Substitutions in a minibinder against Staphylococcus arginine–tRNA ligase

The target was arginine–tRNA ligase from Staphylococcus, possibly a single domain of it.

Target sequence: YAEEPKNKKILLEYVSANPTGDLHIGHARNAAVGDSLANILIAAGYDVTREYYINDAGNHITNLARSIETRFFEALGDTSHEMPADGYYGKDIVEIGKDLAKKHPEMNDYSDEERLKTFRQLGVDYEMDKLKKDLSDFNVHFDNWFSETSLY

Starting binder sequence: GYREYRFPLDEYEIIIDIFPDDDGNYDVRVSLEDPDDNYLSVNFVDPDYPDPEPLYIRIRLLN

Predicted starting complex, target first:
């Protein structure tokens, strides 16, 4: 059913949810529309690259990391810490905190700066792994997962 | 409500239609139409609790 190749390249970016929580229905709609458009463009003979832009820079990632850190401390029995003002309260945040407390309790002995840097990276990794899995369960796949921090 | 997005790509027009149905879902049709009224399309039902938020889709024709 595909047309002859046009020798034209399209970069198609869609979904691009921030790595700070689970996908919601608006993201699922965006994924279905974007995937459908990619398939039609491929059938029309375009060379389509499906891209997910990962907004993994900035203050929302710091808030993610501090939210996870609070749950990490709680899982170790330390309730003296408070969630940040713009913190994330999802079940995923609690799960990450508990998992890290079980697998990497030595992070309790890190300096504040080292712990923040580590939780930023681990938080983004966890959320992106979950997003990729959830999108794959919807049969939505991307060719390029483009990290904003890769620009620096 | 009903929404339609149209934008050009080469000789084609990309058309995205979003129709509310009686069950509180949305029927979505994605189409590519050429000047001779030939087109390809895909349809699906989008379960949607609120009225659809704006779509985020970026298209770049590279070479």
């Amino acid at each position: 059913y595909a047309e002859e190749p046009k020798n034209k390249k399209i970069l198609l970016e869609y979904v691009s949810a921030n790595p700070t929580g689970d996908l919601h229905i608006g993201h699922a709609r965006n994924a279905a529309v974007g995937d459908s458009l990619a398939n039609i463009l491929i059938a029309a003979g375009y060379d389509v690259t499906r891209e997910y832009y990962i907004n993994d820079a900035g203050n929302h990632i710091t808030n993610l990391a501090r939210s996870i850190e609070t749950r990490f401390f709680e899982a170790l029995g330390d309730t003296s810490h408070e969630m940040p003002a713009d913190g994330y309260y999802g079940k995923d945040i609690v799960e990450i905190g508990k998992d890290l407390a079980k697998k990497h309790p030595e992070m309790n002995d890190y300096s504040d700066e080292e712990r923040l840097k580590t939780f930023r990276q681990l938080g983004v990794d966890y959320e992106m792994d979950k997003l990729k899995k959830d999108l794959s369960d919807f049969n939505v796949h991307f060719d390029n997962w483009f990290s904003e921090t890769s620009l620096y | 409500g009903y929404r339609e997005y149209r934008f050009p790509l080469d000789e084609y027009e990309i058309i995205i239609d979003i129709f509310p149905d009686d069950d509180g879902n949305y029927d979505v049709r994605v189409s590519l139409e050429d000047p001779d009224d030939n087109y390809l399309s895909v349809n699906f039902v989008d379960p949607d609790y609120p009225d659809p938020e704006p779509l985020y889709i970026r298209i770049r024709l590279l070479n």

All structures and binding outcomes described here were predicted by computation, and none was measured in an experiment.

Trial 1 made D10E, Y56I and I59V in the starting design, the initial baseline, and predicted affinity was about the same. Binder Glu10 kept the salt bridge to target Lys8 and the hydrogen bond to target Tyr46, while binder Val59 still rested on target Leu12. Binder Ile56 lost the tyrosine's contacts with target Glu13, Tyr14 and Ser16 but retained a backbone hydrogen bond to Asn30, suggesting that the ring was dispensable.

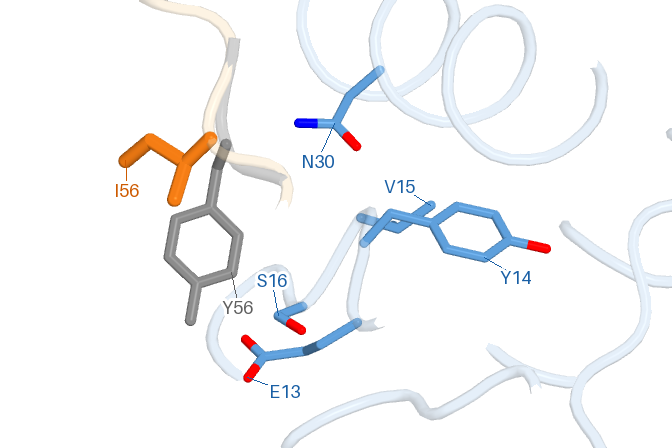
Y56I beside target Glu13, Tyr14, Ser16 and Asn30, with the old side chain gray, the new one orange and target residues blue. Here and below, any dashes link polar atoms that lie close in one sampled model; the text goes by what most predictions agree on, which may be fewer bonds.

Trial 2 tested N43D, which left predicted affinity essentially unchanged. Neither asparagine nor aspartate at this position in the binder's fourth strand made a lasting contact with the target. The neighboring Val42 lost its contact with target Ile40 at no apparent cost.

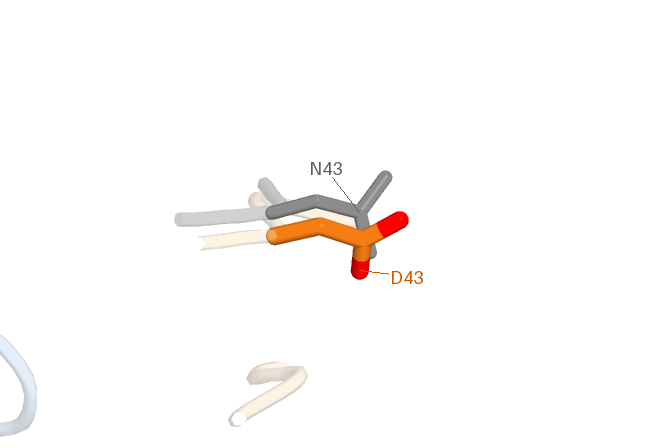
N43D, with no target residue near enough to be drawn.

In trial 3, S41L and P50E gave a predicted binder comparable to the baseline. Binder Ser41 had only grazed target Ile40, whereas leucine lay against Ile40, Ala43 and Ala44 on the target's helix. Glu50, in a binder loop, found no stable partner. Other contacts came and went, including the loss of those between binder Tyr12 and target Tyr46 and between binder Leu32 and target Leu41, so gains and losses may have cancelled.

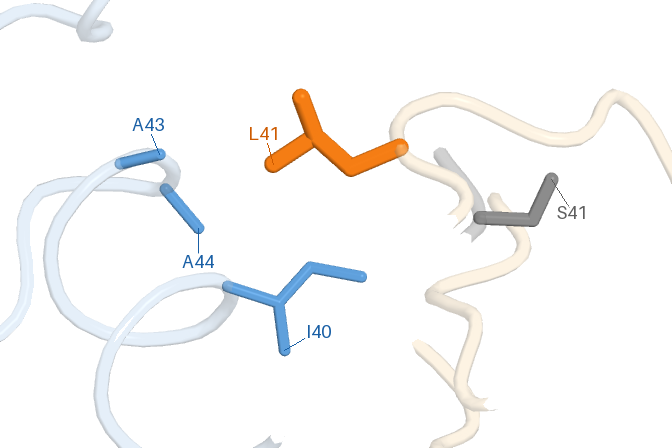
S41L near target Ile40, Ala43 and Ala44, with the old binder superimposed on the new pose.

Trial 4 combined V30E, D46S and L55I, and predicted affinity was far lower. The variant could not be placed reliably on the target, leaving only the old contacts as evidence. Val30, in the binder's third strand, had sat against target Val33, Ser36, Leu37 and Ile40, a largely hydrophobic patch where a carboxylate would be costly to bury. Binder Asp46 had formed a salt bridge with target Arg29, and binder Leu55 had touched target Arg29 and Val33. Buried charge was a plausible cause, but no substitution was tested separately.

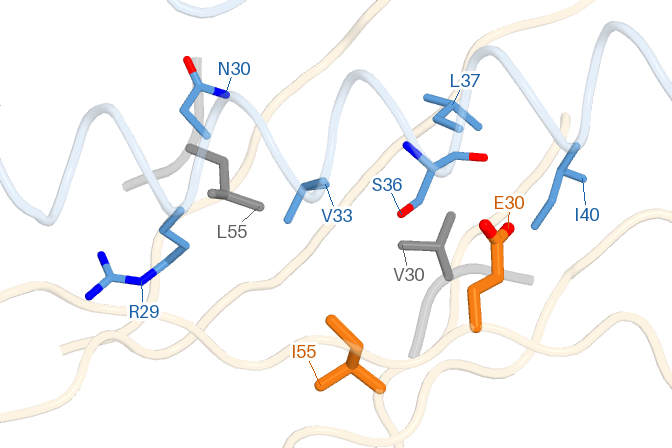
V30E and L55I superimposed on the earlier pose, near target Arg29, Val33, Ser36, Leu37 and Ile40.

D48E, in trial 5, made no appreciable difference to predicted affinity. Asp48, in a binder loop, had only brushed target Ile25 and Arg29, and the longer glutamate made no persistent contact, so little seemed to have been lost.

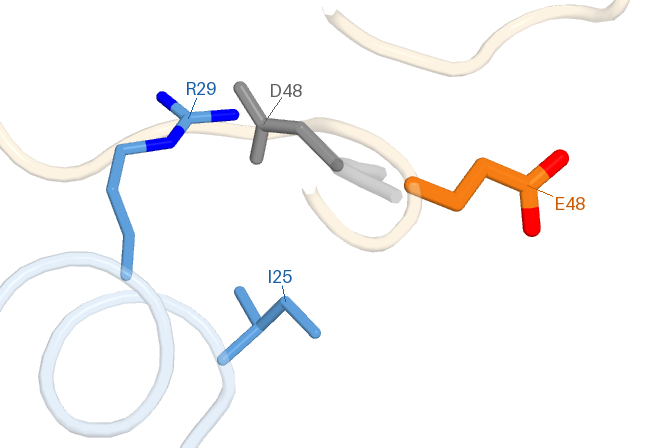
D48E beside target Ile25 and Arg29.

Trial 6 introduced L40F, F44W and L62I and produced a poorer predicted binder. No dependable model of the complex emerged. In the baseline, binder Leu40 had contacted target Tyr1, Ile40 and Ala43, and binder Phe44 had covered target Ala32 and Val33. Binder Leu62 had paired its backbone with target Lys9 and leaned on Lys9 and Leu11. All three replacements were hydrophobic, which pointed to a problem of size or shape without showing where.

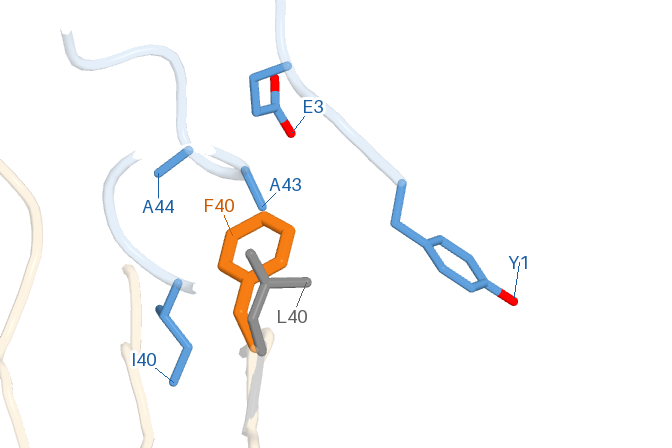
L40F among target Tyr1, Glu3, Ile40, Ala43 and Ala44.

With L62M in trial 7, predicted affinity held level. Methionine in the binder's fifth strand reproduced leucine's backbone hydrogen bond to target Lys9 and its packing against Lys9 and Leu11. A flexible nonpolar side chain of similar size apparently served equally well.

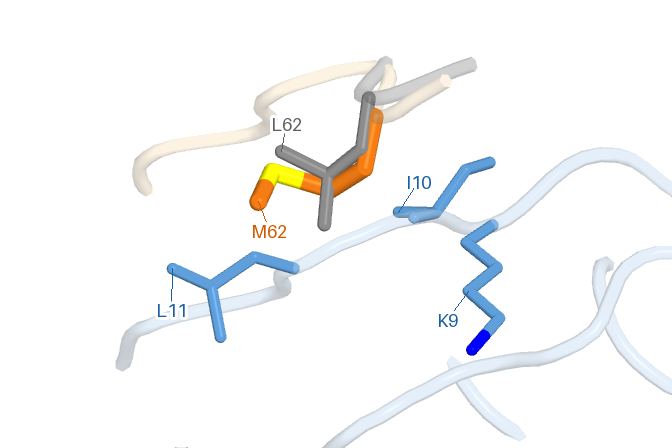
L62M next to target Lys9, Ile10 and Leu11.

Trial 8 paired Y56L with I59Y, and predicted affinity again stayed about the same. Binder Leu56 gave up the contacts with target Glu13, Tyr14 and Ser16 while preserving the backbone hydrogen bond to Asn30, just as isoleucine had. Binder Tyr59 still met target Leu12, so that position appeared to accept anything from valine to an aromatic ring. The starting design remained the baseline.

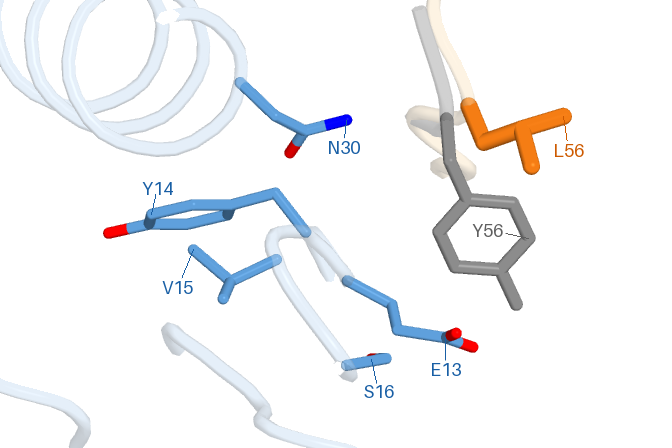
Y56L near target Glu13, Tyr14, Ser16 and Asn30.

Trial 9, with S31K and R58D, yielded a better predicted binder, which became the baseline. Binder position 31 made only glancing contact with target Ile40 before and after. At position 58 in the binder's fifth strand, the backbone hydrogen bond to target Glu13 survived, but the salt bridge gave way to two negative charges close together, normally an unfavorable arrangement. Binder Leu55 gained a contact with target Asn30. These contacts did not readily explain the improvement, and neither substitution could be credited alone.

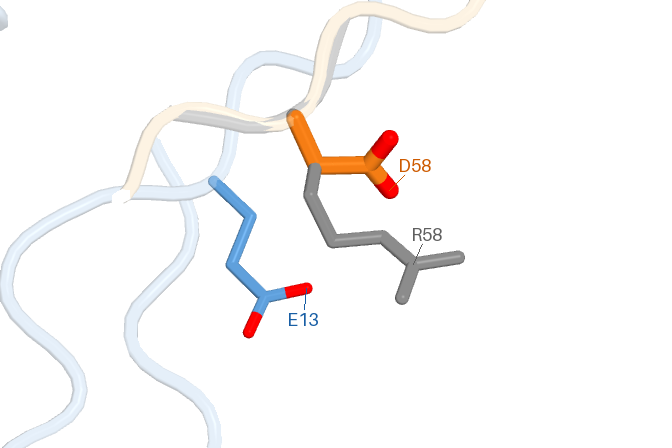
R58D opposite target Glu13.

Trial 10 applied Y12L, F19T and S41L, and the result was a much poorer predicted binder. Its position on the target was uncertain. Tyr12, in the binder's second strand, had hydrogen-bonded to target Lys6 and nestled against Lys6 and Tyr46, and leucine offered neither a hydroxyl nor a ring. Binder Phe19 had made no regular target contact, although it might have supported the fold. Since S41L had been tolerated in trial 3, the other two substitutions were the likelier causes.

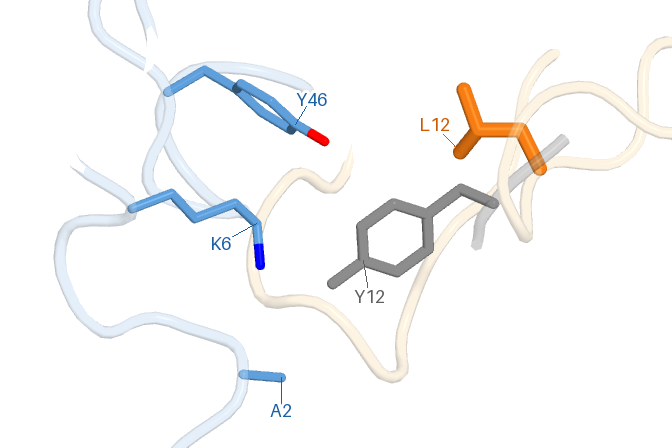
Y12L superimposed on the earlier pose, beside target Ala2, Lys6 and Tyr46.

In trial 11, N43D, Y49P and Y56H together gave higher predicted affinity, and all three were carried forward. Binder Tyr49 had not engaged the target consistently, but Pro49 and its neighbor Asp48 both formed backbone hydrogen bonds to target Arg29. Proline restricts the backbone and may have held the loop in a suitable shape. Binder His56 kept the hydrogen bonds to target Glu13 and Asn30 and touched Tyr14 in place of Ser16. Binder Asp43 still had no partner and had been neutral in trial 2, so the gain more probably came from the loop substitutions, whose effects were not separated.

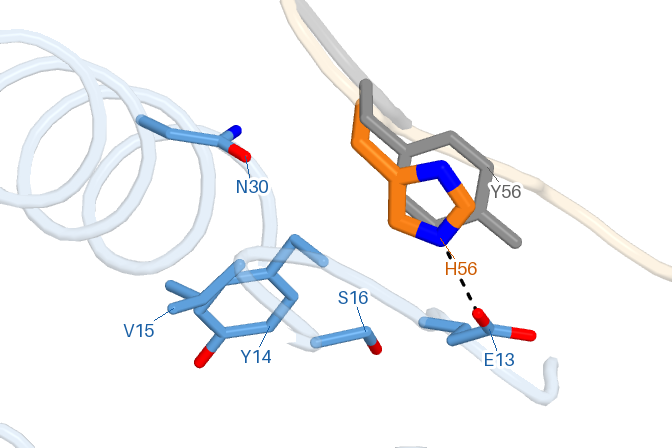
Y56H alongside target Glu13, Tyr14, Ser16 and Asn30.

The V42Q variant of trial 12 was neither a better nor a poorer predicted binder, and it was not kept. Val42, in the binder's fourth strand, had rested on target Ser36 and Ile40. Glutamine hydrogen-bonded to target Ser36 and Asn39 instead, while binder Val30 and Leu40 also lost contact with target Ile40. The new polar bonds may have just repaid the lost hydrophobic packing.

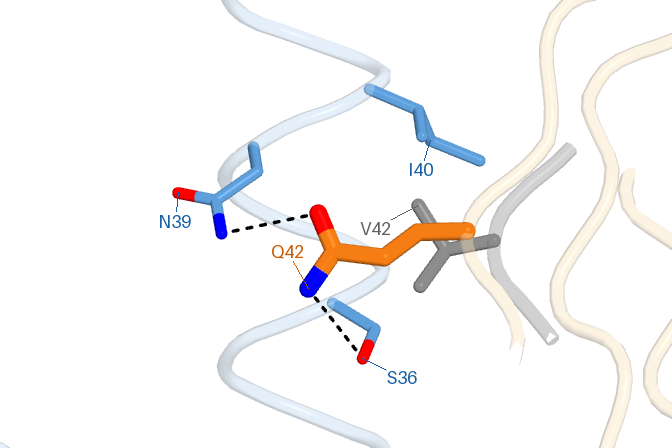
V42Q near target Ser36, Asn39 and Ile40.

Trial 13 made the single substitution F44W, and predicted affinity was higher, so this variant became the baseline. Phe44, in the binder's fourth strand, had covered target Ala32 and Val33, and tryptophan kept both contacts while extending to Ser36. The larger ring probably buried more of the helix, with the small alanine and serine leaving room for it. This also suggested that the loss in trial 6 had come from L40F, L62I or the combination, although that baseline was different.

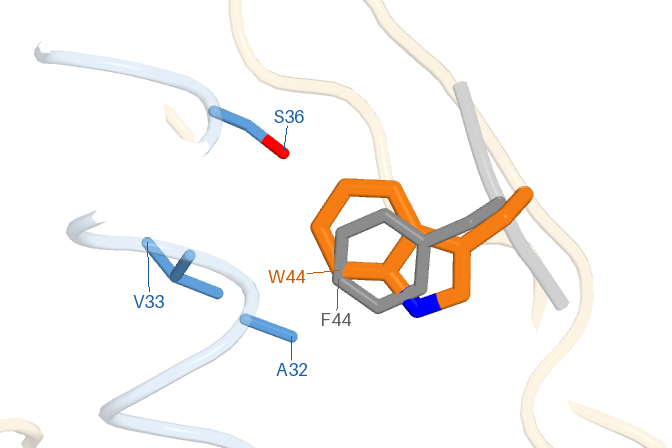
F44W against target Ala32, Val33 and Ser36.

When trial 14 introduced I14L and L61K, predicted affinity was much lower. Leu61, in the binder's fifth strand, had lain against target Lys8, whereas the new lysine hardly reached target Lys9. A positive charge probably suited these two target lysines poorly. Binder Leu14 kept the contact with target Leu37 and added Leu41, but binder Tyr12 came away from target Lys6, and binder Val30 from target Val33. New contacts, including a salt bridge from binder Asp51 to target Arg29, did not compensate. Either substitution could have been responsible.

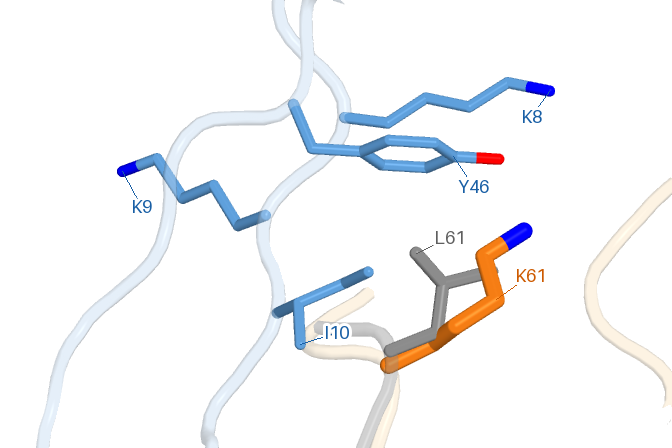
L61K beside target Lys8, Lys9, Ile10 and Tyr46.

P49D alone, in trial 15, made the design a far poorer predicted binder. Binder Pro49 had made a backbone hydrogen bond to target Arg29, and the variant had no well-defined bound arrangement. Although aspartate might seem a natural partner for arginine, the loop's shape probably mattered more. Another negative charge among binder Asp46, Asp48 and Asp51 may also have disturbed it, which would fit the earlier tolerance of an uncharged tyrosine here.

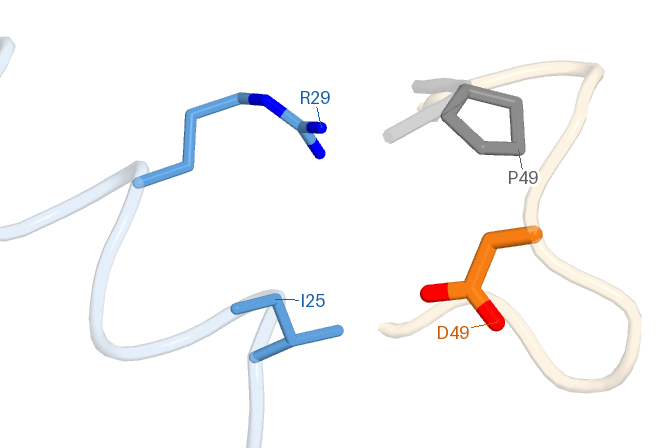
P49D superimposed on the earlier pose, near target Ile25 and Arg29.

Trial 16 tested Y12I with D51L, and predicted affinity was again far lower. Binder Ile12 still touched target Tyr46 but lost both the hydrogen bond and the packing with target Lys6. Binder position 51 stayed at the fringe of the interface, near target Arg29. Despite some gains elsewhere, binder Leu9 parted from target Tyr46, and binder Val30 from target Val33 and Ser36. Together with trial 10, this implicated the loss of tyrosine, though D51L may have contributed.

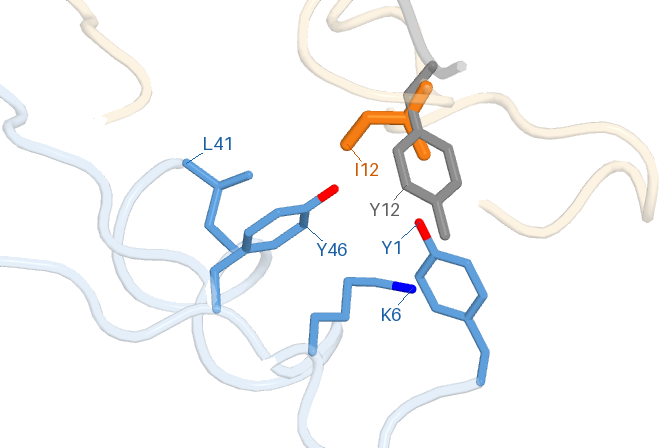
Y12I among target Tyr1, Lys6, Leu41 and Tyr46.

Y12K and D58R, in trial 17, gave a poorer predicted binder. Binder Lys12 left target Lys6 and Tyr46 and lay against Tyr1 instead, perhaps repelled by Lys6. Binder Arg58 recovered the original salt bridge to target Glu13, yet the design still fell behind. The missing tyrosine was again a plausible cause, but its effect could not be separated from that of the reversion.

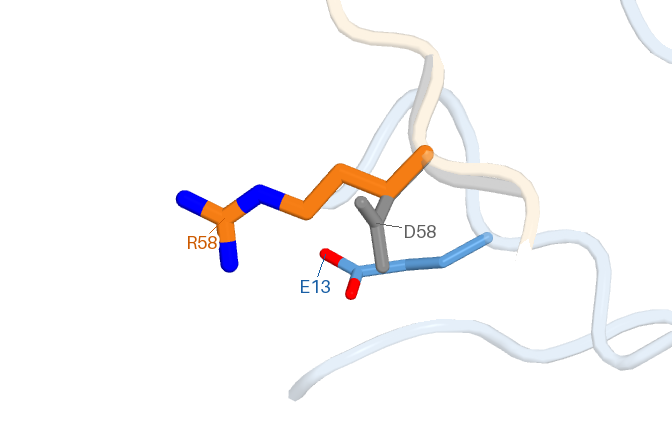
D58R opposite target Glu13.

Trial 18 brought together D10N, L40H and V42I, and predicted affinity ended up far lower than the baseline's. The modelled complex was too uncertain to show new contacts. Binder Asp10 had formed a salt bridge with target Lys8, which neutral asparagine could not supply, and a hydrogen bond to target Tyr46. Binder Leu40 had covered target Ile40, Ala43 and Ala44, a nonpolar surface likely to suit histidine less well. Isoleucine added bulk where binder Val42 had met target Ser36 and Ile40. Any of the three could have contributed.

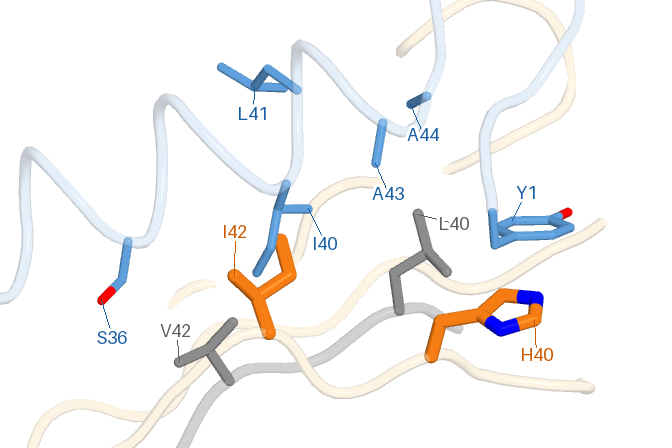
L40H and V42I superimposed on the earlier pose, near target Ser36, Ile40, Ala43 and Ala44.

The best design was that of trial 13, which carried S31K, N43D, F44W, Y49P, Y56H and R58D. It was a far better predicted binder than the starting design, and its interface was modelled with confidence.

Final binder sequence: GYREYRFPLDEYEIIIDIFPDDDGNYDVRVKLEDPDDNYLSVDWVDPDPPDPEPLHIDIRLLN

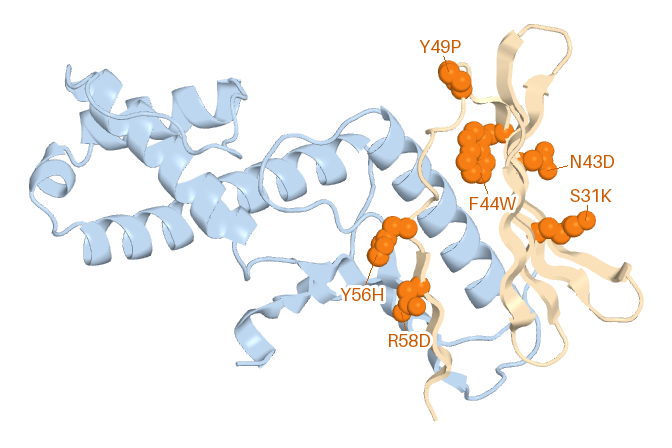
The whole final complex, with the target pale blue, the binder pale orange and the side chains that differ from the start as orange spheres.

Overall, the predictions favored a hydrophobic sheet face laid over the target's helical surface from Ala32 to Ala44. Binder Ile14, Ile16, Val30, Leu32, Leu40, Val42 and Trp44 supplied it, and tryptophan at position 44 was the only substitution to raise predicted affinity by itself. They also favored a binder strand pairing its backbone with target Glu13, Leu11 and Lys9 through positions 58, 60 and 62, with no evident need for a salt bridge to Glu13. Around target Lys6, Lys8 and Tyr46, the preferred designs kept an acidic residue at binder position 10, tyrosine at 12 and leucine at 61. At target Arg29, they combined a salt bridge from binder Asp46 with backbone hydrogen bonds from a loop containing Pro49.

Binder positions 56 and 59 accepted varied side chains, position 42 accepted glutamine and position 62 accepted methionine. The clearest single substitution to avoid was P49D. On the less direct evidence of combined substitutions, the predictions also disfavored replacing binder Tyr12, placing a charge at binder position 30 or 61, and exchanging binder Leu40 for phenylalanine or histidine.